# Designing a binder for a GST C-terminal domain-containing protein

The target is a GST C-terminal domain-containing protein from Oscillatoriales, and the sequence shown may be only one domain of it.

Target sequence: MISFYQRLQKIKEKPGLYIGYPSVSDLFIFLCGYRRACQDMGLTLSDEELQFHEFQPWLQKRFRLSTSASWAKIILLYSSDENHAFQMFFELLEEFLKSRSQIDKIGEKLEEKQIVQTSFS

Starting binder, the first template: EERYRRAYAELREKVKGMSPSEVRRLYRQAFRAFKGDGEDMTPEQEDQYIMLSVLAYAIAVILDQ

Structure prediction before any mutation:
């Protein structure tokens, strides 16, 4: 099986094959169903799936929301329709992943700096 | 919770022999019958969701190849 983000990319390119229409609400239901099936079969979550769980609180912080609404409902709130929200999800996903990568690079650089300093001290 | 897991396993076995087009067709039928949004589901919506979950997994497995 391909990775979680690779599957999302395939859905973005050909939503008809996975969910029928480019709809953010349909995407949410599909992903929740897939996840539910994996849990019920006792499959462990991949690192990408674990990272994607952080998308919900990240999105709430990005829009300064304290609602219990799902990321699908939040994105739909700021979009003209389900199709625009579907496209916006992928734009926001890219923003999320970029911010995650920047945090990882900063952490790795700080750790390398501490190790070098300890070695020379 | 055990009856849910057993119903899930039975449905998973049923769909294993289906073609990709049949799985997609059944998913769309099940999805059109489902009247929820995946949040705060009623018991009736949970029953419908079992079918969606199995078919969502089957679609992913089939199309990831």
């Amino acid at each position: 099986m391909i990775s979680f983000y690779q599957r999302l990319q395939k859905i973005k390119e050909k939503p008809g094959l996975y969910i029928g229409y480019p709809s953010v609400s349909d995407l949410f239901i599909f992903l929740c169903g897939y996840r539910r099936a994996c849990q019920d079969m006792g499959l462990t979550l991949s690192d990408e799936e674990l990272q994607f769980h952080e998308f919900q609180p990240w999105l709430q912080k990005r829009f300064r929301l304290s609602t219990s609404a799902s990321w699908a409902k939040i994105i739909l709130l700021y979009s003209s329709d389900e199709n625009h929200a579907f496209q916006m999800f992928f734009e926001l996903l890219e923003e999320f992943l970029k911010s995650r990568s920047q945090i990882d690079k900063i952490g790795e650089k700080l750790e390398e700096k501490q190790i070098v300093q300890t070695s020379f001290s | 919770e055990e009856r849910y897991r057993r119903a899930y396993a039975e449905l998973r076995e049923k769909v294993k022999g289906m073609s990709p087009s049949e799985v997609r067709r059944l998913y769309r039928q099940a999805f059109r019958a489902f009247k929820g949004d995946g949040e705060d589901m009623t018991p009736e919506q949970e029953d419908q969701y079992i079918m969606l979950s199995v078919l969502a997994y089957a679609i992913a497995v089939i199309l990831d190849q």

Every structure here is a computed model, and the effect of each mutation was inferred from how a structure prediction model judged the interface, not measured in a laboratory.

## Round 1: Glu39Arg and Glu46Ala

Glu39, in the loop between the binder's second and third helices, lay against target Phe28 and hydrogen-bonded to target Ser70. Glu46, on helix 3, formed a salt bridge with target Arg36. One mutation reversed a charge and the other removed one.

Predicted affinity was lower, so the template stayed unchanged. The model could not place this variant reliably, leaving no new contacts to read. Losing the negative charge opposite target Arg36 may have contributed, but the two mutations were not separated.

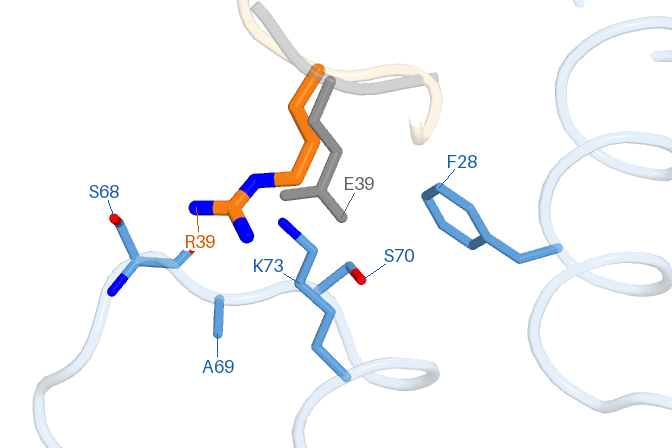
Glu39Arg laid onto the earlier design's pose, with the old side chain in gray, the new one in orange, and target residues including Phe28, Ser70 and Lys73 in blue. These views use one predicted model apiece and draw its polar contacts as dashes; some don't hold up in repeat predictions, and the text doesn't count them.

## Round 2: Tyr4Arg and Ala60Phe

Tyr4, on helix 1, rested against target Arg36. Ala60, near the end of helix 3, touched target Arg7 and Tyr34 with its very small side chain.

Together the mutations were predicted to be helpful, and both entered the template. Phe60 now reached target Phe4, Arg7, Ile11, Phe30, Leu31 and Tyr34, whereas Arg4 sat close to target Arg36, a like charge. The larger hydrophobic surface at position 60 probably accounts for much of the gain, though the pair was tested only together.

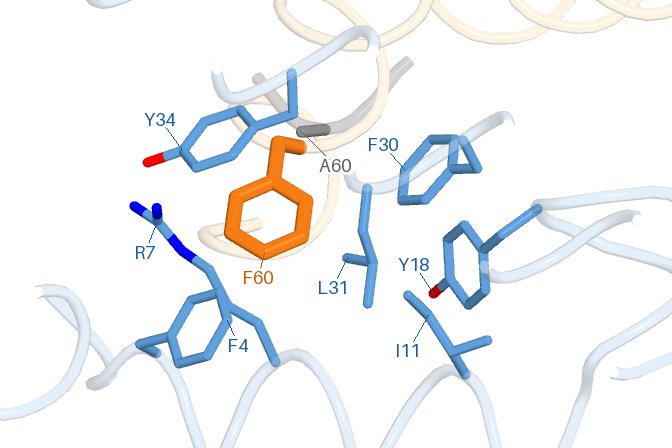
Ala60Phe, shown with target residues including Phe4, Arg7, Ile11, Phe30, Leu31 and Tyr34.

## Round 3: Arg12His, Tyr49Phe and Asp64Thr

Arg12, on helix 1, touched target Met41. Tyr49, on helix 3, packed against target Ile29, Cys32, Gly33 and Arg36, and its side chain hydrogen-bonded to the backbone of Ile29 and Gly33. Asp64, in the C-terminal tail, formed a salt bridge with target Arg7.

Predicted affinity was higher, and all three mutations were carried forward. His12 kept the Met41 contact. Phe49 gave up the hydrogen bonds but still packed on Cys32, Gly33 and Arg36, while Thr64 replaced the salt bridge with a hydrogen bond to Arg7 and also touched Tyr18. Phe49 may suit this site because its ring stays in contact without a hydroxyl that needs a polar partner. The round does not show which mutation mattered most.

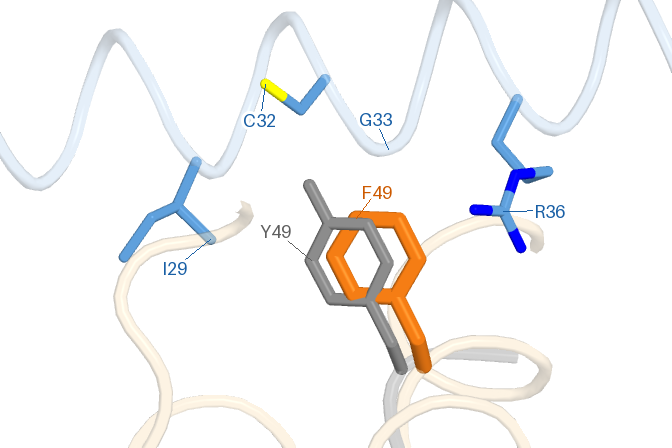
Tyr49Phe beside target Ile29, Cys32, Gly33 and Arg36.

## Round 4: Arg24Lys and Tyr27Phe

Both residues belong to helix 2. Arg24 packed against target Leu17, and Tyr27 against target Phe30. Each mutation was conservative: the first kept the positive charge, and the second removed only a hydroxyl.

The pair was predicted to be very harmful, and the template stood. No dependable pose emerged, so the contacts cannot explain the size of the drop or assign it to either residue.

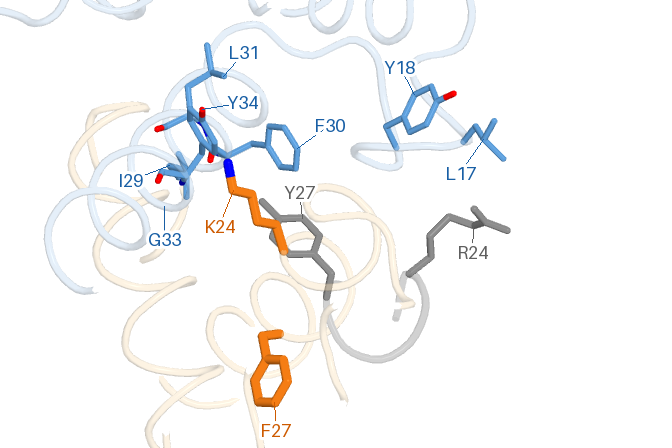
Arg24Lys and Tyr27Phe laid onto the earlier design's pose, near target residues including Leu17, Tyr18 and Phe30.

## Round 5: Arg28Val and Thr64Ser

Arg28, on helix 2, made only slight contact with target Gly16 and Gly20. Thr64, in the tail, hydrogen-bonded to target Arg7 and packed on Arg7 and Tyr18.

The variant had lower predicted affinity and was set aside. Val28 kept a marginal contact with Gly20. Ser64 still touched Arg7 but lost the hydrogen bond and the Tyr18 contact. Elsewhere, the binder's Phe60 no longer reached target Ile11 or Leu31, and this loss of hydrophobic contact is a plausible reason for the decline. It outweighed new contacts made by the binder's Tyr8 and Arg24.

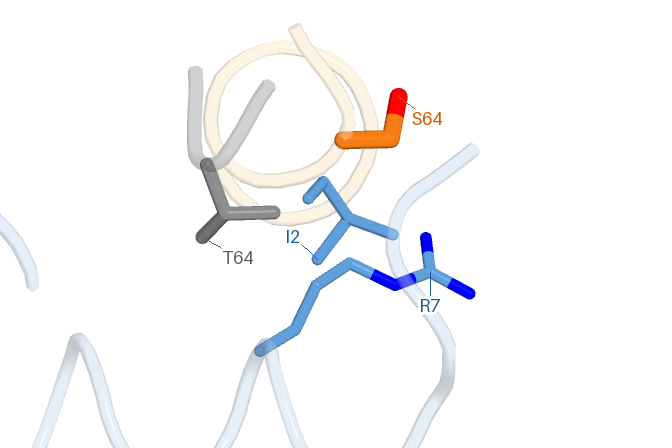
Thr64Ser near target Ile2 and Arg7, with the old binder laid onto the new pose.

## Round 6: Tyr27Val, Asp37His and Leu63Arg

Tyr27 packed on target Phe30 from helix 2. Asp37, in the loop before helix 3, formed a salt bridge with target Lys73. Leu63, in the tail, was only just in reach of target Tyr18.

Predicted affinity was much lower, and none of the three was kept. Again the model gave no trustworthy placement. Replacing an aromatic ring with a smaller side chain and removing the negative charge facing Lys73 could both have hurt, but their shares are unknown.

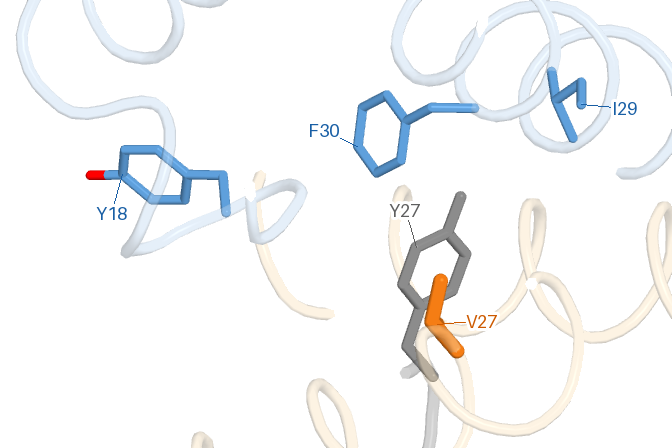
Tyr27Val laid onto the earlier design's pose, with target Tyr18, Ile29 and Phe30.

## Round 7: Arg24Ser and Val61Trp

Arg24 packed on target Leu17. Val61, on helix 3, touched target Tyr34, and its backbone hydrogen-bonded to target Arg7.

This combination was predicted to be very harmful, so the template did not change. Ser24 hydrogen-bonded to the backbone of Leu17 but lost the packing there, and Trp61 made no lasting contact with the target. The short serine probably could not replace arginine's reach, while the bulky tryptophan may have fitted poorly. Either could have driven the result.

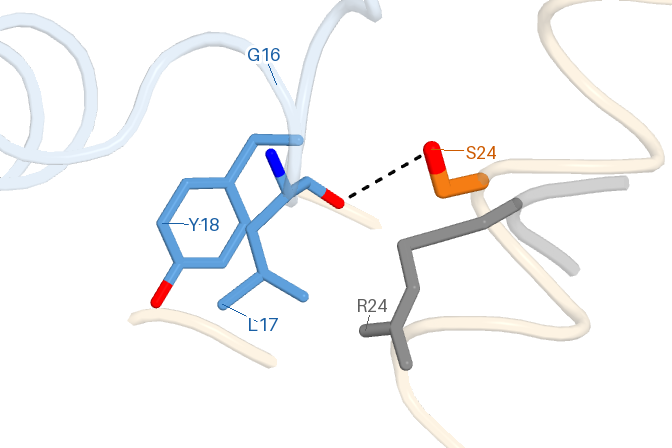
Arg24Ser beside target Gly16, Leu17 and Tyr18.

## Round 8: Tyr27Asn and Phe60Asn

Tyr27 packed on target Phe30. Phe60 covered a broad patch made of target Phe4, Arg7, Leu8, Ile11, Phe30, Leu31 and Tyr34, and its backbone hydrogen-bonded to Arg7.

Predicted affinity fell sharply, and both asparagines were dropped. The pose was too uncertain to interpret. Putting small polar side chains where aromatic rings had met a largely hydrophobic surface is a likely cause, though the round cannot divide the blame.

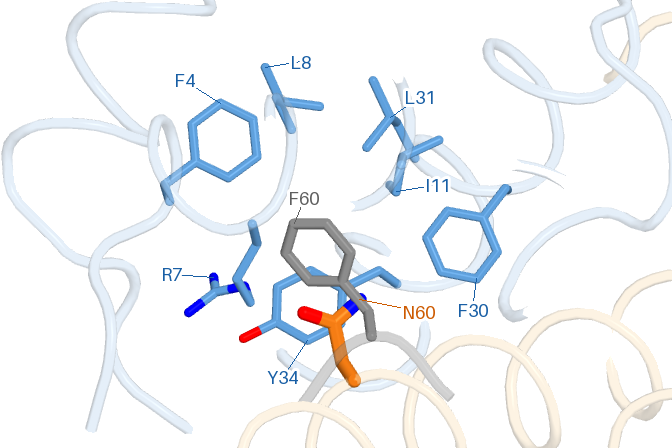
Phe60Asn with target residues including Phe4, Arg7, Leu8, Ile11, Phe30, Leu31 and Tyr34.

## Round 9: Thr64Gln and Gln65Trp

These neighbours end the binder's tail. Thr64 hydrogen-bonded to target Arg7 and packed on Arg7 and Tyr18, while Gln65 lay at the fringe of target Ile2 and Arg7.

The mutations were predicted to be harmful together, and the template was retained. Gln64 shifted to target Ile2, and Trp65 found no stable partner. Losing the Arg7 and Tyr18 contacts may have mattered, but the evidence is thin.

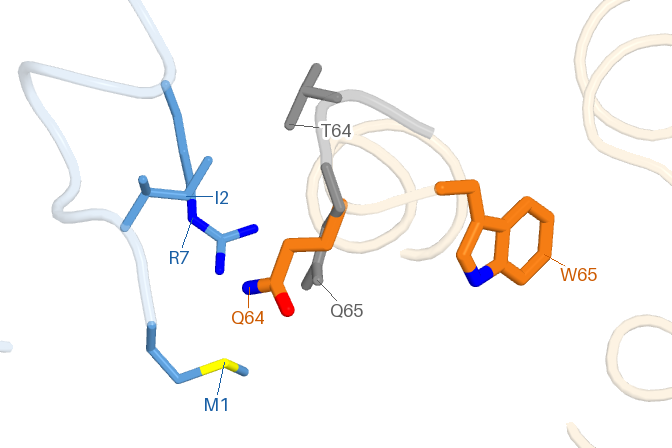
Thr64Gln and Gln65Trp near target Met1, Ile2 and Arg7, with the old binder laid onto the new pose.

## Round 10: Tyr8Phe and Thr64Pro

Tyr8, on helix 1, packed on target Ala37 and Met41. Thr64 still held its hydrogen bond to target Arg7 and its contacts with Arg7 and Tyr18.

Predicted affinity rose, and both mutations joined the template. Phe8 packed on Ala37, Asp40 and Met41, whereas Pro64 had no steady contact with the target. The less polar ring probably suited Ala37 and Met41. The result also shows that a contact at position 64 was not essential in this setting.

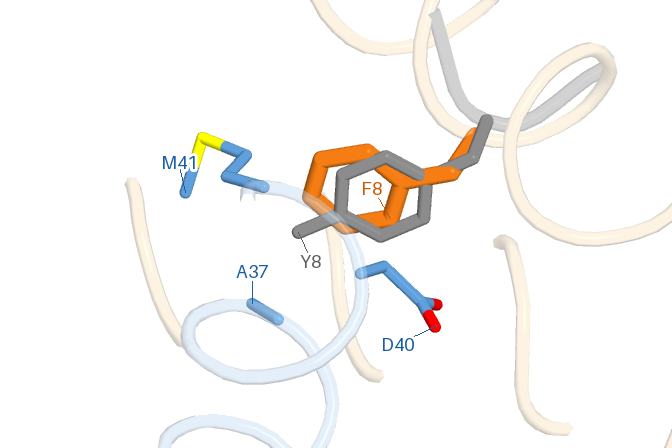
Tyr8Phe facing target Ala37, Asp40 and Met41.

## Round 11: Phe8Met and Tyr27Gln

Phe8 packed on target Ala37, Asp40 and Met41, and Tyr27 on target Phe30.

The double mutant was predicted to be very harmful and was not adopted. Met8 kept only the Asp40 contact. Gln27 exchanged its packing on Phe30 for a hydrogen bond to the backbone of target Tyr18. Both positions lost an aromatic ring and hydrophobic contact, which probably cost more than the new hydrogen bond returned.

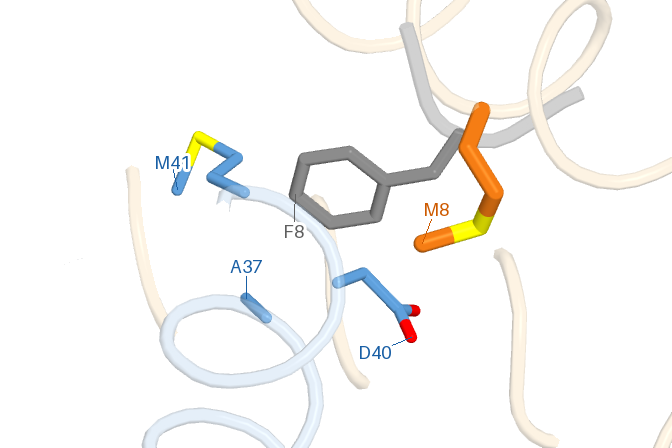
Phe8Met with target Ala37, Asp40 and Met41.

## Round 12: Phe8Ala and Glu46Asp

Phe8 made the same three contacts as before, and Glu46 formed its salt bridge with target Arg36.

Predicted affinity was lower, leaving the template as it was. Ala8 touched only Asp40, while Asp46 preserved the salt bridge. The small alanine's lost contact with Ala37 and Met41 is therefore the more visible explanation, although an effect of the shorter acid cannot be excluded.

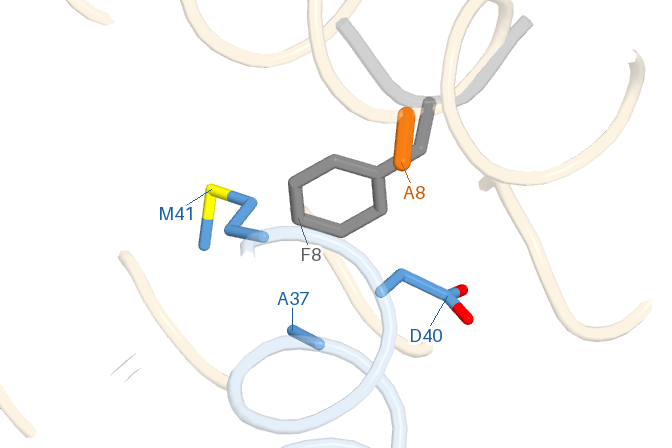
Phe8Ala with target Ala37, Asp40 and Met41.

## Round 13: Phe8Trp and Phe60His

Phe8 packed on target Ala37, Asp40 and Met41, and Phe60 on its wide, mostly hydrophobic patch around target Phe30.

The pair was predicted to be very harmful, and neither mutation was retained. With no reliable pose, the cause stays open. Histidine is more polar than phenylalanine, which may have suited the position 60 patch poorly, and tryptophan is larger than the ring it replaced.

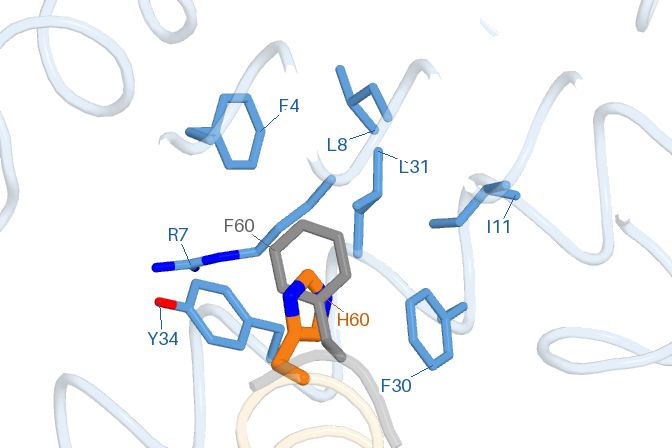
Phe60His with target residues including Phe4, Arg7, Leu8, Ile11, Phe30, Leu31 and Tyr34.

## Round 14: His12Phe and Val23Ala

His12 touched target Met41 from helix 1. Val23, on helix 2, had no steady contact with the target.

The mutations were predicted to be harmless, with affinity about the same, and the template was left alone. Phe12 kept the Met41 contact, and Ala23 remained clear of the target. The unchanged contacts fit the neutral outcome.

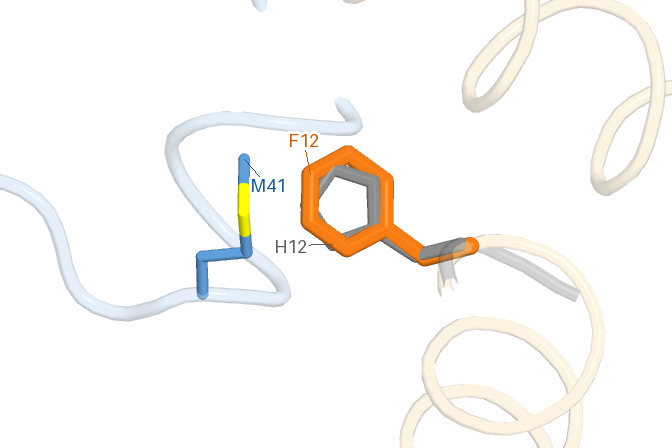
His12Phe beside target Met41.

## Round 15: Phe31Leu and Met41Pro

Phe31, on helix 2, packed on target Asp26 and Ile29. Met41, in the loop before helix 3, only grazed target Arg36.

Predicted affinity was higher, and both mutations passed into the template. Leu31 kept both contacts, and Pro41 stayed at the edge of Arg36. Meanwhile, the binder's Glu39 lost its hydrogen bond to Ser70 and its salt bridge with Lys73. The contacts do not explain the improvement.

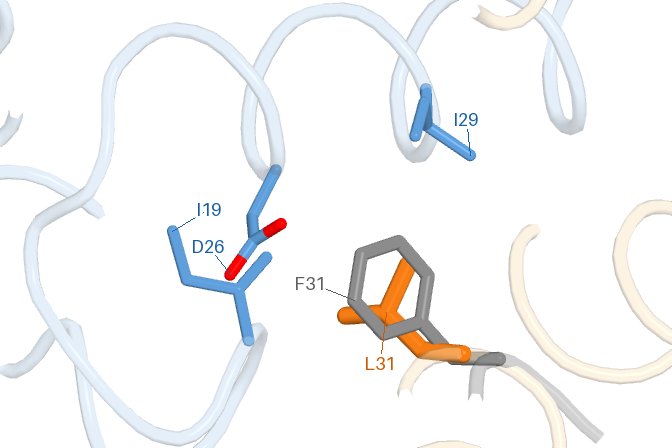
Phe31Leu near target Ile19, Asp26 and Ile29.

## Round 16: Val23Ala, Gly38Pro and Met51Leu

Gly38, in the loop before helix 3, lay at the margin of target Ile29 and Cys32. Val23, on helix 2, and Met51, on helix 3, had no steady target contact.

The trio was predicted to be harmful, and the template kept its original residues. Pro38 packed on Phe28, Ile29 and Cys32, but the binder's neighbouring Asp37 lost its salt bridge with Lys73. That lost charge pairing may have outweighed the added packing, though the mutations were not tested apart.

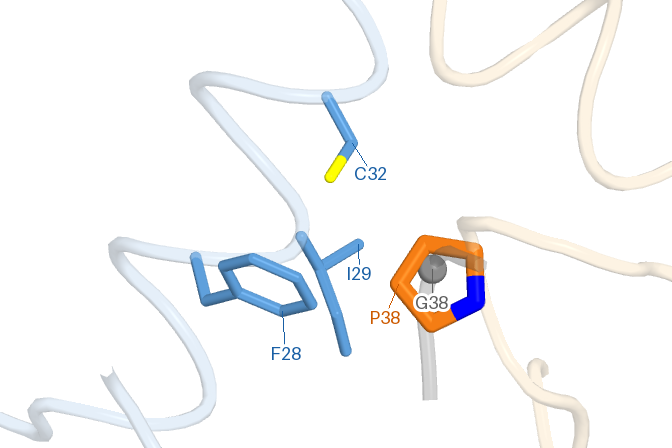
Gly38Pro with target Phe28, Ile29 and Cys32.

## The final design

The best design was the template formed in round 15. It carried Tyr4Arg, Tyr8Phe, Arg12His, Phe31Leu, Met41Pro, Tyr49Phe, Ala60Phe and Asp64Pro, and its predicted affinity was far higher than the starting binder's. Whether it truly binds is unknown.

Final binder: EERRRRAFAELHEKVKGMSPSEVRRLYRQALRAFKGDGEDPTPEQEDQFIMLSVLAYAIFVILPQ

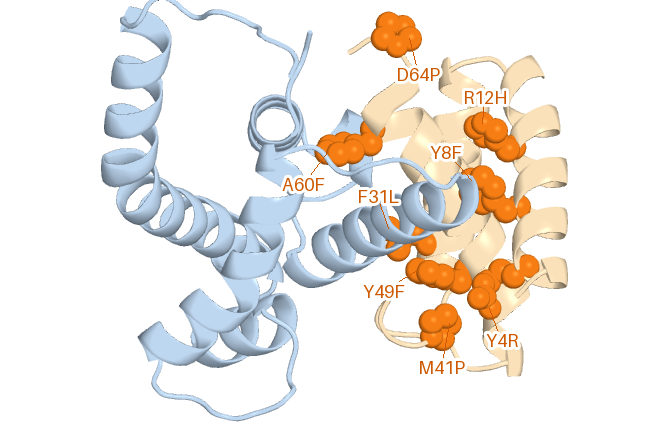
The whole final complex, with the target in pale blue, the binder in pale orange, and side chains that differ from the start as orange spheres.

## What this target wants from a binder

The predictions favor an aromatic, hydrophobic core. At position 60, phenylalanine covers the patch around target Phe30, Leu31 and Tyr34; asparagine and histidine appeared only in much weaker variants. At position 8, phenylalanine suits target Ala37 and Met41 better than the alternatives seen, and at position 49 it was accepted beside Cys32 and Gly33. Partner mutations leave some doubt in each case.

On helix 2, keeping Tyr27 against target Phe30 and Arg24 against Leu17 is the cautious choice. Every variant that changed either one did much worse, even with conservative replacements, but never in isolation.

Around this core, the predictions favor acids facing the target's positive charges: Glu46 toward Arg36 and Asp37 toward Lys73. Variants that disturbed these residues or their pairings fared worse, again alongside other changes.

Some positions appear more forgiving. Histidine and phenylalanine both served at position 12, leucine was accepted at 31, and proline at 64 even without a steady contact. The main things to avoid are polar replacements in the aromatic core, loss of the acidic partners, and the assumption that more contacts always mean higher predicted affinity.